# Mutating a nanobody against a PaaI family thioesterase

The nanobody covered a surface of a PaaI family thioesterase from Zeimonas made up of a helix, the N-terminal strand and a second strand farther along the chain. All structures and binding outcomes here were computed, and none came from an assay.

Target sequence: MHLGALWRDLGPGRSELVLDQQPHHSNSLEMAHGGVVMTLLDVAMARAGSTLAEPERGERSVLITIEMKTTFMAPATGKIRAEGRVLRRTSSMAFCEADLFDGHGHLSARASGTFRYLKQRRQ

Starting nanobody: QVQLVESGGGLVQAGGSLRLSCTASGRTSSIYNYAWFRQAPGKEREFLATVYALIDHTYYMDSVKGRFTISRDKGKNTVYLQMDSLKPEDTAVYYCTAIRLSRGLSIYWGQGTQVTVSS

Computed backbone of the complex, before any changes:
């Protein structure tokens, strides 16, 4: 199964990821499963952190997940939207949160996480 | 584009252990994470654990935390689920999944492997 995803930066330290499930007569089997929800939240937080990457400090636009916690509140259906935000940045880390909304605008899941900025390889 | 094949299921006594394997083939370099799910008779599919493809970061649902361990062998494109201290409640079909992230998100499922835990 393939789902379309669109990425958007909402300004410094904020991101949006929209996943539109393709028009199948989908049921709970094609709804966002826990692994998909977790992936969307993870990516949303990482991209929020990426908007604050500083190339002049040798930082890449790619972060890695150090840890995250996901709270699953309700099944997610339809056009799923995840919003990521950086709560605080240290010298090498970003502390982020993300919320996932279903196609009816209801909060379906939430995550928090810690991310590390990667450095460019020294050549 | 990605094919997943599970193995290692079977019958085991309560308190025993089993190791499930999931071998991925096809366009595996674009995979973001792997996960294990299970579905017991008459129940909804349950997410258990995930491991990130780029780094060996893992996440577990509370129901299996401390008893199940997900891991990878990158050289063999294989994901494992080590299941210890098995209980009759763990009886289910276990599924491997892979998520590929590009412009869209693709979900791939294995055929499943039956695990039966007897009293």
């Amino acid at each position: 199964m393939h789902l379309g995803a669109l990425w958007r930066d909402l300004g410094p330290g904020r991101s949006e990821l929209v996943l539109d499930q393709q028009p199948h007569h989908s049921n709970s089997l094609e709804m966002a499963h826990g692994g998909v929800v977790m992936t969307l939240l993870d990516v949303a937080m990482a991209r929020a952190g990426s908007t604050l990457a500083e190339p002049e400090r040798g930082e890449r636009s790619v972060l890695i997940t150090i840890e995250m916690k996901t709270t699953f509140m309700a099944p997610a259906t339809g056009k799923i939207r995840a919003e990521g935000r950086v709560l605080r940045r240290t010298s090498s880390m970003a502390f982020c949160e993300a919320d996932l909304f279903d196609g009816h605008g209801h909060l379906s899941a939430r995550a928090s996480g810690t991310f590390r900025y990667l450095k460019q390889r020294r050549q | 584009q990605v094919q997943l094949v599970e193995s290692g299921g079977g019958l085991v006594q309560a308190g025993g252990s089993l190791r499930l394997s999931c071998t991925a083939s096809g366009r595996t370099s674009s995979i973001y994470n792997y996960a294990w799910f299970r579905q017991a008779p008459g129940k909804e599919r349950e997410f258990l654990a995930t491991v990130y493809a780029l780094i060996d970061h893992t996440y577990y649902m509370d129901s299996v935390k401390g008893r199940f361990t997900i891991s990878r062998d990158k050289g063999k494109n294989t994901v494992y689920l080590q299941m210890d201290s098995l209980k009759p409640e763990d009886t289910a079909v276990y599924y491997c999944t892979a998520i590929r992230l590009s412009r869209g998100l693709s979900i791939y499922w294995g055929q499943g492997t039956q695990v039966t835990v007897s009293s």

The target helix presented a largely nonpolar face from His33 to Val43, interrupted by acidic Asp42. The nanobody's CDR3 lay along the N-terminal strand, and CDR2 reached toward the strand beginning near Ile64. Each trial mutated the reference, meaning the best nanobody so far. Numbering is sequential along each chain and follows no antibody scheme.

## Trial 1: tyrosine 32 to glutamine, isoleucine 107 to arginine

Binder Tyr32 packed against target Thr39 and Val43 and hydrogen-bonded to Asp42. Binder Ile107 paired backbones with target Met1 and contacted Met1 and Val36.

The change seemed to hurt predicted binding badly. No reliable complex emerged, and the mutations were discarded. A charged arginine may have been ill suited to those nonpolar neighbours.

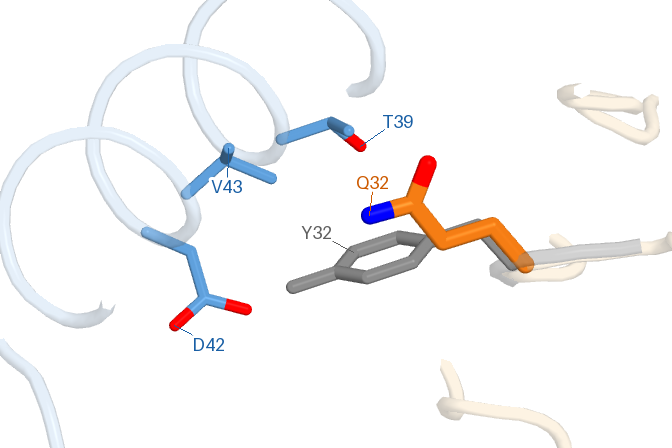
Tyrosine 32 to glutamine near target Thr39, Asp42 and Val43, with the old side chain gray, the new one orange and target residues blue. In every panel, a dashed line is a polar contact in that particular model; the text goes by what most predictions agree on, which may be fewer bonds.

## Trial 2: tyrosine 32 to glutamine, tyrosine 59 to histidine, glycine 104 to alanine

Binder Tyr32 met the target helix as before, Tyr59 rested on target Met38, and Gly104 grazed the N-terminal strand.

The prediction: a better binder, which became the reference. Gln32 kept only target Thr39, His59 packed against target Phe72, and Ala104 remained peripheral. Binder Ile99 and Leu101 gained helix contacts, suggesting a better seating, though no one mutation could be credited. With Gln32 tolerated here, Arg107 was the likelier problem in trial 1.

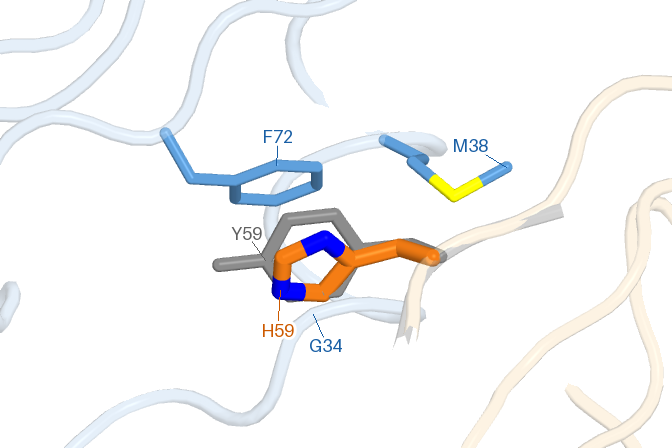
Tyrosine 59 to histidine near target Gly34, Met38 and Phe72.

## Trial 3: threonine 50 to asparagine, tyrosine 52 to histidine, isoleucine 99 to serine

Binder Thr50 lay against target Gly35 and Met38, Tyr52 touched Met38 and hydrogen-bonded to Asp42, and Ile99 covered target His33, Gly35, Val36 and Thr39.

By the model's reckoning, the variant was a far weaker binder than the reference, with no dependable placement. All three mutations removed nonpolar surface facing the helix, which plausibly undermined the packing.

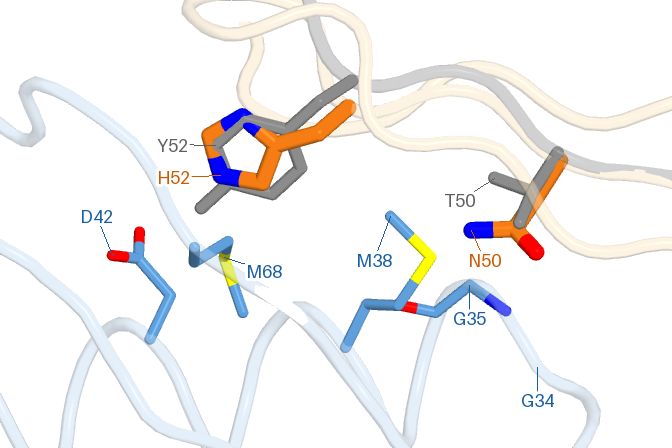
Tyrosine 52 to histidine and threonine 50 to asparagine near target Gly35, Met38 and Asp42.

## Trial 4: threonine 50 to aspartate, leucine 101 to tyrosine

Binder Thr50 contacted target Gly35 and Met38, while Leu101 contacted target Thr39 and Val43.

One would have expected this variant to bind much more weakly than the reference. Its position on the target was unresolved. Aspartate may have buried a charge, or tyrosine may have crowded the helix.

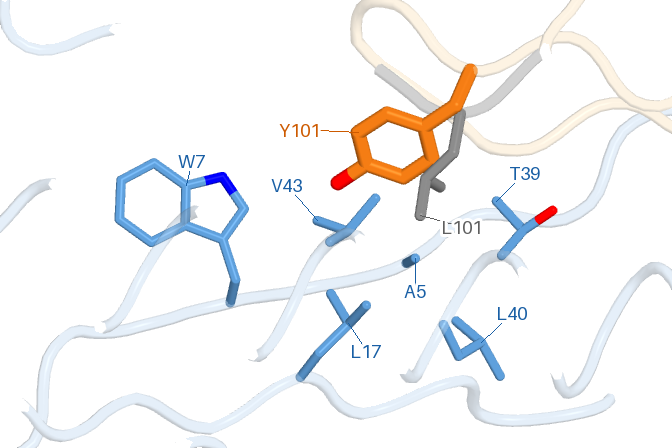
Leucine 101 to tyrosine near target Trp7, Thr39, Leu40 and Val43.

## Trial 5: threonine 50 to serine, leucine 105 to tryptophan, serine 106 to phenylalanine

Binder Thr50 faced target Gly35 and Met38. Binder Leu105 paired backbones with target Leu3 and nestled among Leu3, Leu19 and Val36, while binder Ser106 hydrogen-bonded to target His2.

These changes appeared to damage predicted binding severely, leaving no credible complex. Tryptophan may have overfilled the pocket, but phenylalanine also removed a hydrogen-bonding group and serine lacked threonine's methyl.

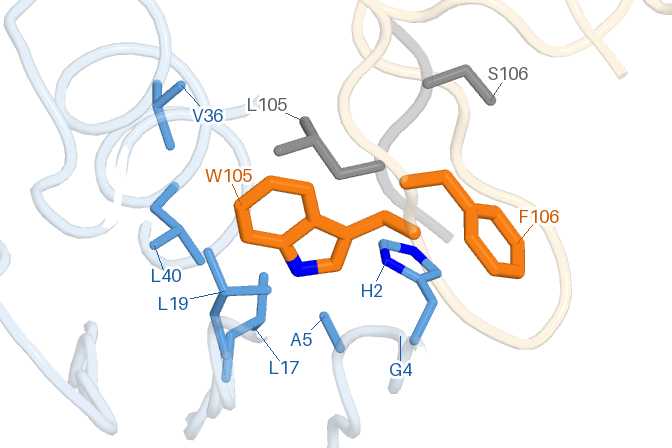
Leucine 105 to tryptophan and serine 106 to phenylalanine near target His2, Leu19, Val36 and Leu40.

## Trial 6: asparagine 33 to tyrosine, threonine 50 to asparagine, isoleucine 55 to phenylalanine

Binder Asn33 hydrogen-bonded to target Thr39 and the Gly35 backbone. Binder Thr50 touched target Gly35 and Met38, and Ile55 touched target Glu67 and Met68.

The computed result: a far worse binder, without a settled pose. Larger side chains at binder positions 33 and 50 may have kept the helix from approaching closely.

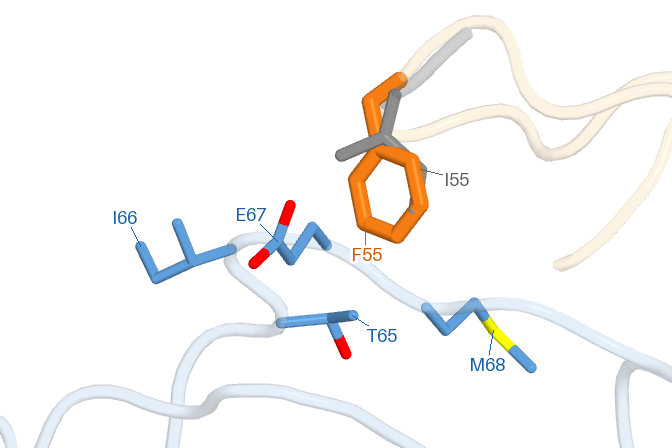
Isoleucine 55 to phenylalanine beside target Thr65, Ile66, Glu67 and Met68.

## Trial 7: isoleucine 55 to leucine, histidine 57 to methionine, serine 106 to aspartate

Binder Ile55 contacted target Glu67 and Met68. Binder His57 packed against target Met38 and Met68 through Thr70, hydrogen-bonding to Thr70 and the Met68 backbone. Binder Ser106 bonded to target His2.

The model rated the variant about as good a binder as the reference, which was retained. Leu55 shifted to target Ile64 and Thr65, Met57 lay along target Thr65 through Glu67, and Asp106 kept the His2 bond. New packing may have offset the lost histidine hydrogen bonds.

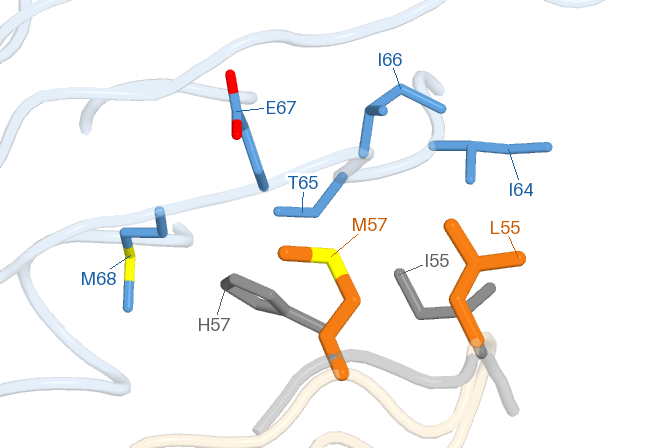
Histidine 57 to methionine and isoleucine 55 to leucine along target Ile64 through Met68.

## Trial 8: asparagine 33 to leucine, tyrosine 52 to isoleucine

Binder Asn33 hydrogen-bonded to target Gly35 and Thr39, and Tyr52 to target Asp42.

Much weaker binding was expected than for the reference, and no trustworthy arrangement was found. Neither new side chain could hydrogen-bond, which probably left polar groups on the helix without partners.

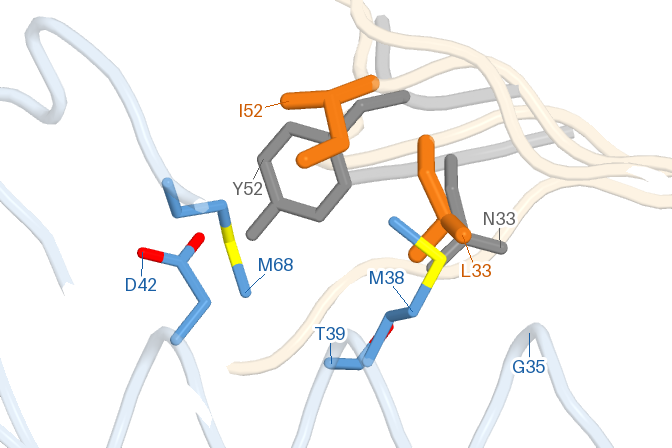
Tyrosine 52 to isoleucine and asparagine 33 to leucine near target Gly35, Thr39 and Asp42.

## Trial 9: leucine 54 to serine

Binder Leu54, in CDR2, had no consistent contact with the target.

The change seemed to help predicted binding and was carried forward. Ser54 made no stable contact either, although binder Tyr52 gained packing against target Thr39. The contacts did not clearly explain the gain; serine may have suited the loop's shape or exposure better.

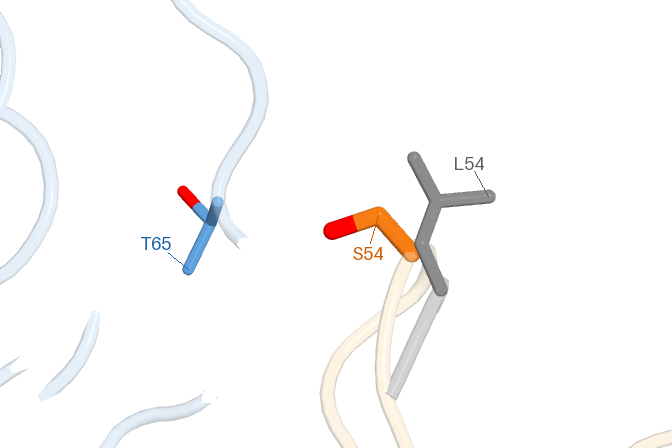
Leucine 54 to serine, with target Thr65.

## Trial 10: tyrosine 52 to lysine, serine 106 to aspartate

Binder Tyr52 packed against target Met38, Thr39 and Asp42 and hydrogen-bonded to Asp42. Binder Ser106 bonded to target His2.

The modelled outcome: a better binder, and both mutations entered the reference. Lys52 formed a salt bridge with target Asp42 while lying against Met38 and Met68, and Asp106 preserved the His2 bond. Like tyrosine, lysine could reach the carboxylate, and it added a complementary charge. That was a plausible source of the gain, though lysine was not tested alone.

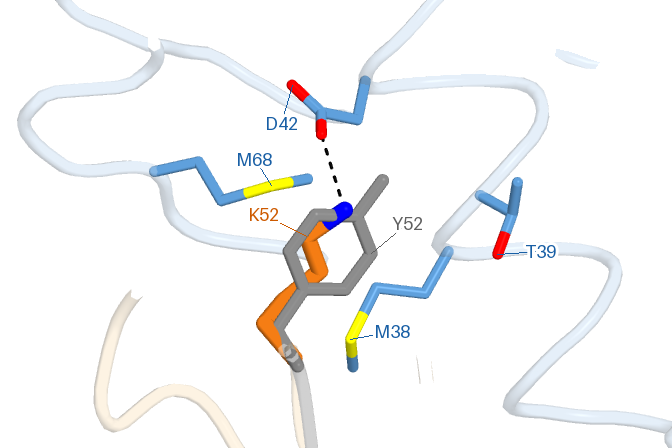
Tyrosine 52 to lysine near target Met38, Asp42 and Met68.

## Trial 11: isoleucine 55 to alanine, leucine 105 to lysine

Binder Ile55 leaned on target Glu67, and Leu105 occupied the pocket of target Leu3, Leu19 and Val36.

By the model's estimate, this was a far weaker binder than the reference, with no well-defined complex. Placing a charge in that hydrophobic pocket was probably costly, and alanine offered less packing surface.

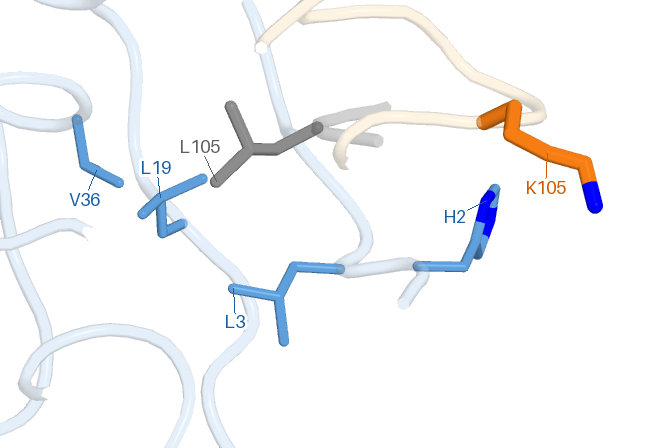
Leucine 105 to lysine near target Leu3, Leu19 and Val36.

## Trial 12: leucine 101 to asparagine, leucine 105 to methionine, isoleucine 107 to tyrosine

Binder Leu101 touched target Trp7, Thr39, Leu40 and Val43, Leu105 filled its pocket, and Ile107 lay against target Met1.

One would have anticipated much looser binding than the reference's, and the variant could not be placed reliably. Three branched aliphatic residues were replaced together, likely spoiling CDR3's hydrophobic fit.

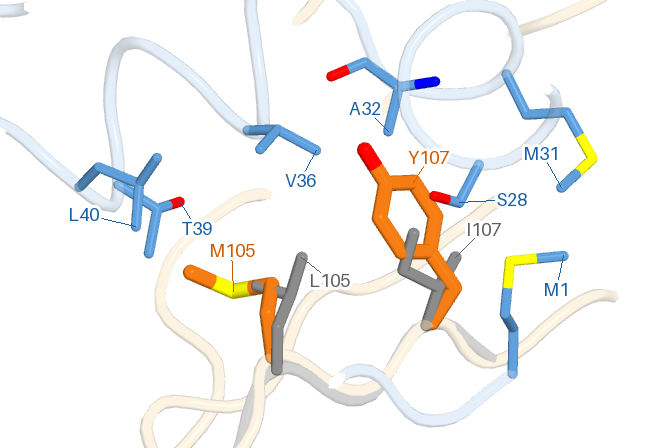
Leucine 105 to methionine and isoleucine 107 to tyrosine near target Met1, Val36 and Leu40.

## Trial 13: isoleucine 55 to leucine, serine 102 to methionine

Binder Ile55 contacted target Glu67, while Ser102 only brushed target Trp7.

The changes seemed to do essentially nothing to predicted binding and were not kept. Leu55 touched target Thr65 and Glu67, and Met102 made a backbone hydrogen bond with target Trp7. Leucine again appeared interchangeable with isoleucine, and the added contacts brought no evident benefit.

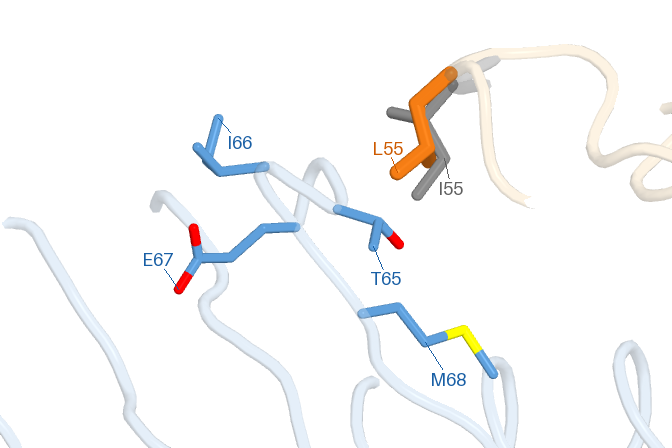
Isoleucine 55 to leucine beside target Thr65 and Glu67.

## Trial 14: asparagine 33 to leucine, alanine 104 to phenylalanine

Binder Asn33 hydrogen-bonded to target Thr39, and Ala104 rested on target His2.

The prediction: a much worse binder. Leu33 touched Thr39 without bonding to it, and Phe104 spread over target His2, Leu3 and Gly4. Binder Lys52 lost packing against target Met38 and Asp42, and binder His57 lost its bond to target Thr70. The extra strand contact apparently could not compensate for these losses.

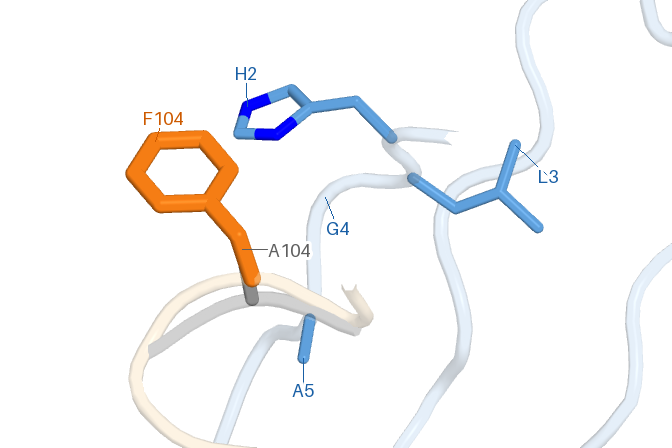
Alanine 104 to phenylalanine along target His2 through Ala5.

## Trial 15: isoleucine 55 to tyrosine, threonine 58 to serine, aspartate 106 to serine

Binder Ile55 packed against target Glu67, Thr58 skimmed target Met38, and Asp106 hydrogen-bonded to target His2.

The model judged the variant a weaker binder than the reference. Tyr55 touched target Thr65 and hydrogen-bonded to Asp42, against which binder Lys52 no longer packed. Ser58 made no lasting contact, and Ser106 lacked the His2 bond. Tyrosine may have competed with lysine, although the mutations' effects could not be separated.

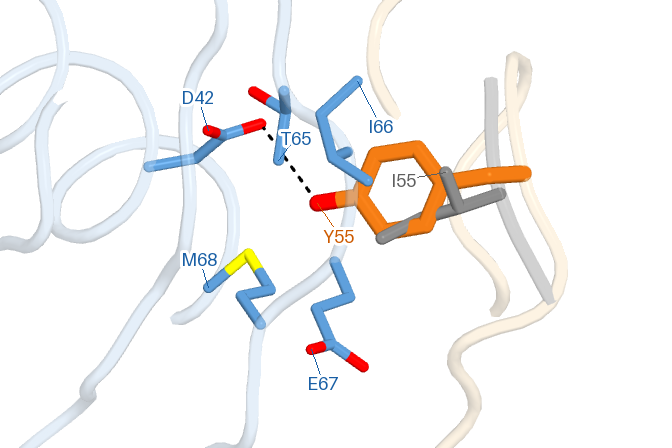
Isoleucine 55 to tyrosine near target Asp42, Thr65 and Glu67.

## Trial 16: leucine 105 to phenylalanine

Binder Leu105 paired backbones with target Leu3 and packed among Leu3, Leu19 and Val36.

The variant was expected to bind more weakly than the reference. Phe105 kept the backbone bond but exchanged target Leu19 for Thr39 and Leu40, and binder Ala104 lost target His2. This isolated mutation suggested that the pocket required leucine's shape as well as its hydrophobicity.

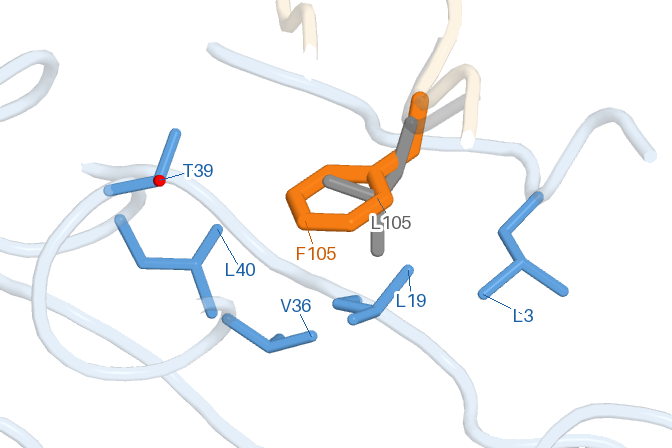
Leucine 105 to phenylalanine among target Leu3, Leu19, Val36, Thr39 and Leu40.

## Trial 17: asparagine 33 to leucine, serine 102 to aspartate

Binder Asn33 bonded to target Thr39, and Ser102 lay at the edge of target Trp7.

The changes seemed to hurt predicted binding greatly, and no convincing pose resulted. Every variant lacking Asn33 had fared very poorly, implicating that small polar residue, though it was never mutated alone.

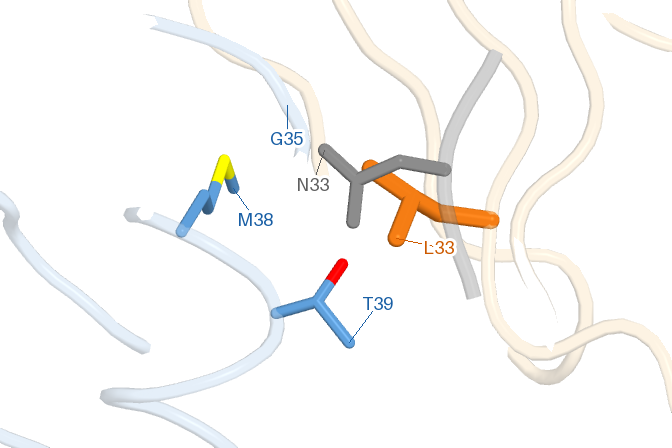
Asparagine 33 to leucine near target Gly35, Met38 and Thr39.

## The final design

The best design came from trial 10 and carried Gln32, Lys52, Ser54, His59, Ala104 and Asp106. It was predicted to bind far better than the start, with moderate confidence in its interface.

Final nanobody: QVQLVESGGGLVQAGGSLRLSCTASGRTSSIQNYAWFRQAPGKEREFLATVKASIDHTHYMDSVKGRFTISRDKGKNTVYLQMDSLKPEDTAVYYCTAIRLSRALDIYWGQGTQVTVSS

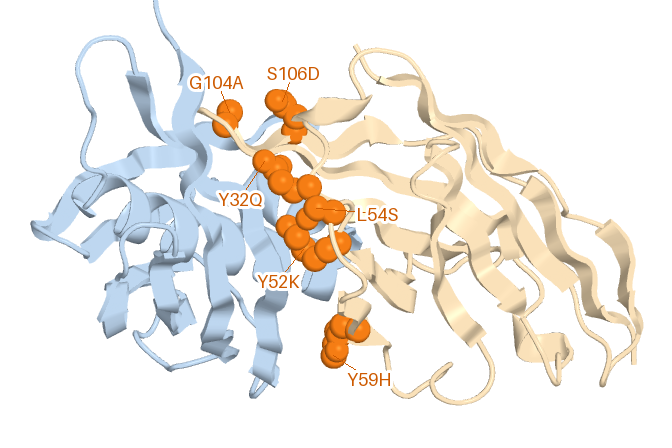
The final complex, with the target pale blue, the binder pale orange and side chains differing from the start as orange spheres.

## What the predictions favored

Against the target helix, the predictions favored compact Asn33 bonding to Thr39, Thr50 fitting against Gly35 and Met38, and a long, positive Lys52 reaching Asp42. In CDR3 they favored branched aliphatic residues at binder positions 99, 101, 105 and 107, with backbone pairing to the target's N-terminal strand and a hydrogen-bond partner for His2 at position 106. Along the other strand, isoleucine or leucine suited binder position 55, while His57 and His59 reached target Thr70 and Phe72. Serine was preferred to leucine at binder position 54, outside the contact surface.

The predictions argued against charges or aromatic rings at CDR3's aliphatic positions, and against replacing Asn33 or Thr50. Most of that evidence came from combined mutations; only the preference for leucine over phenylalanine at position 105 was tested alone.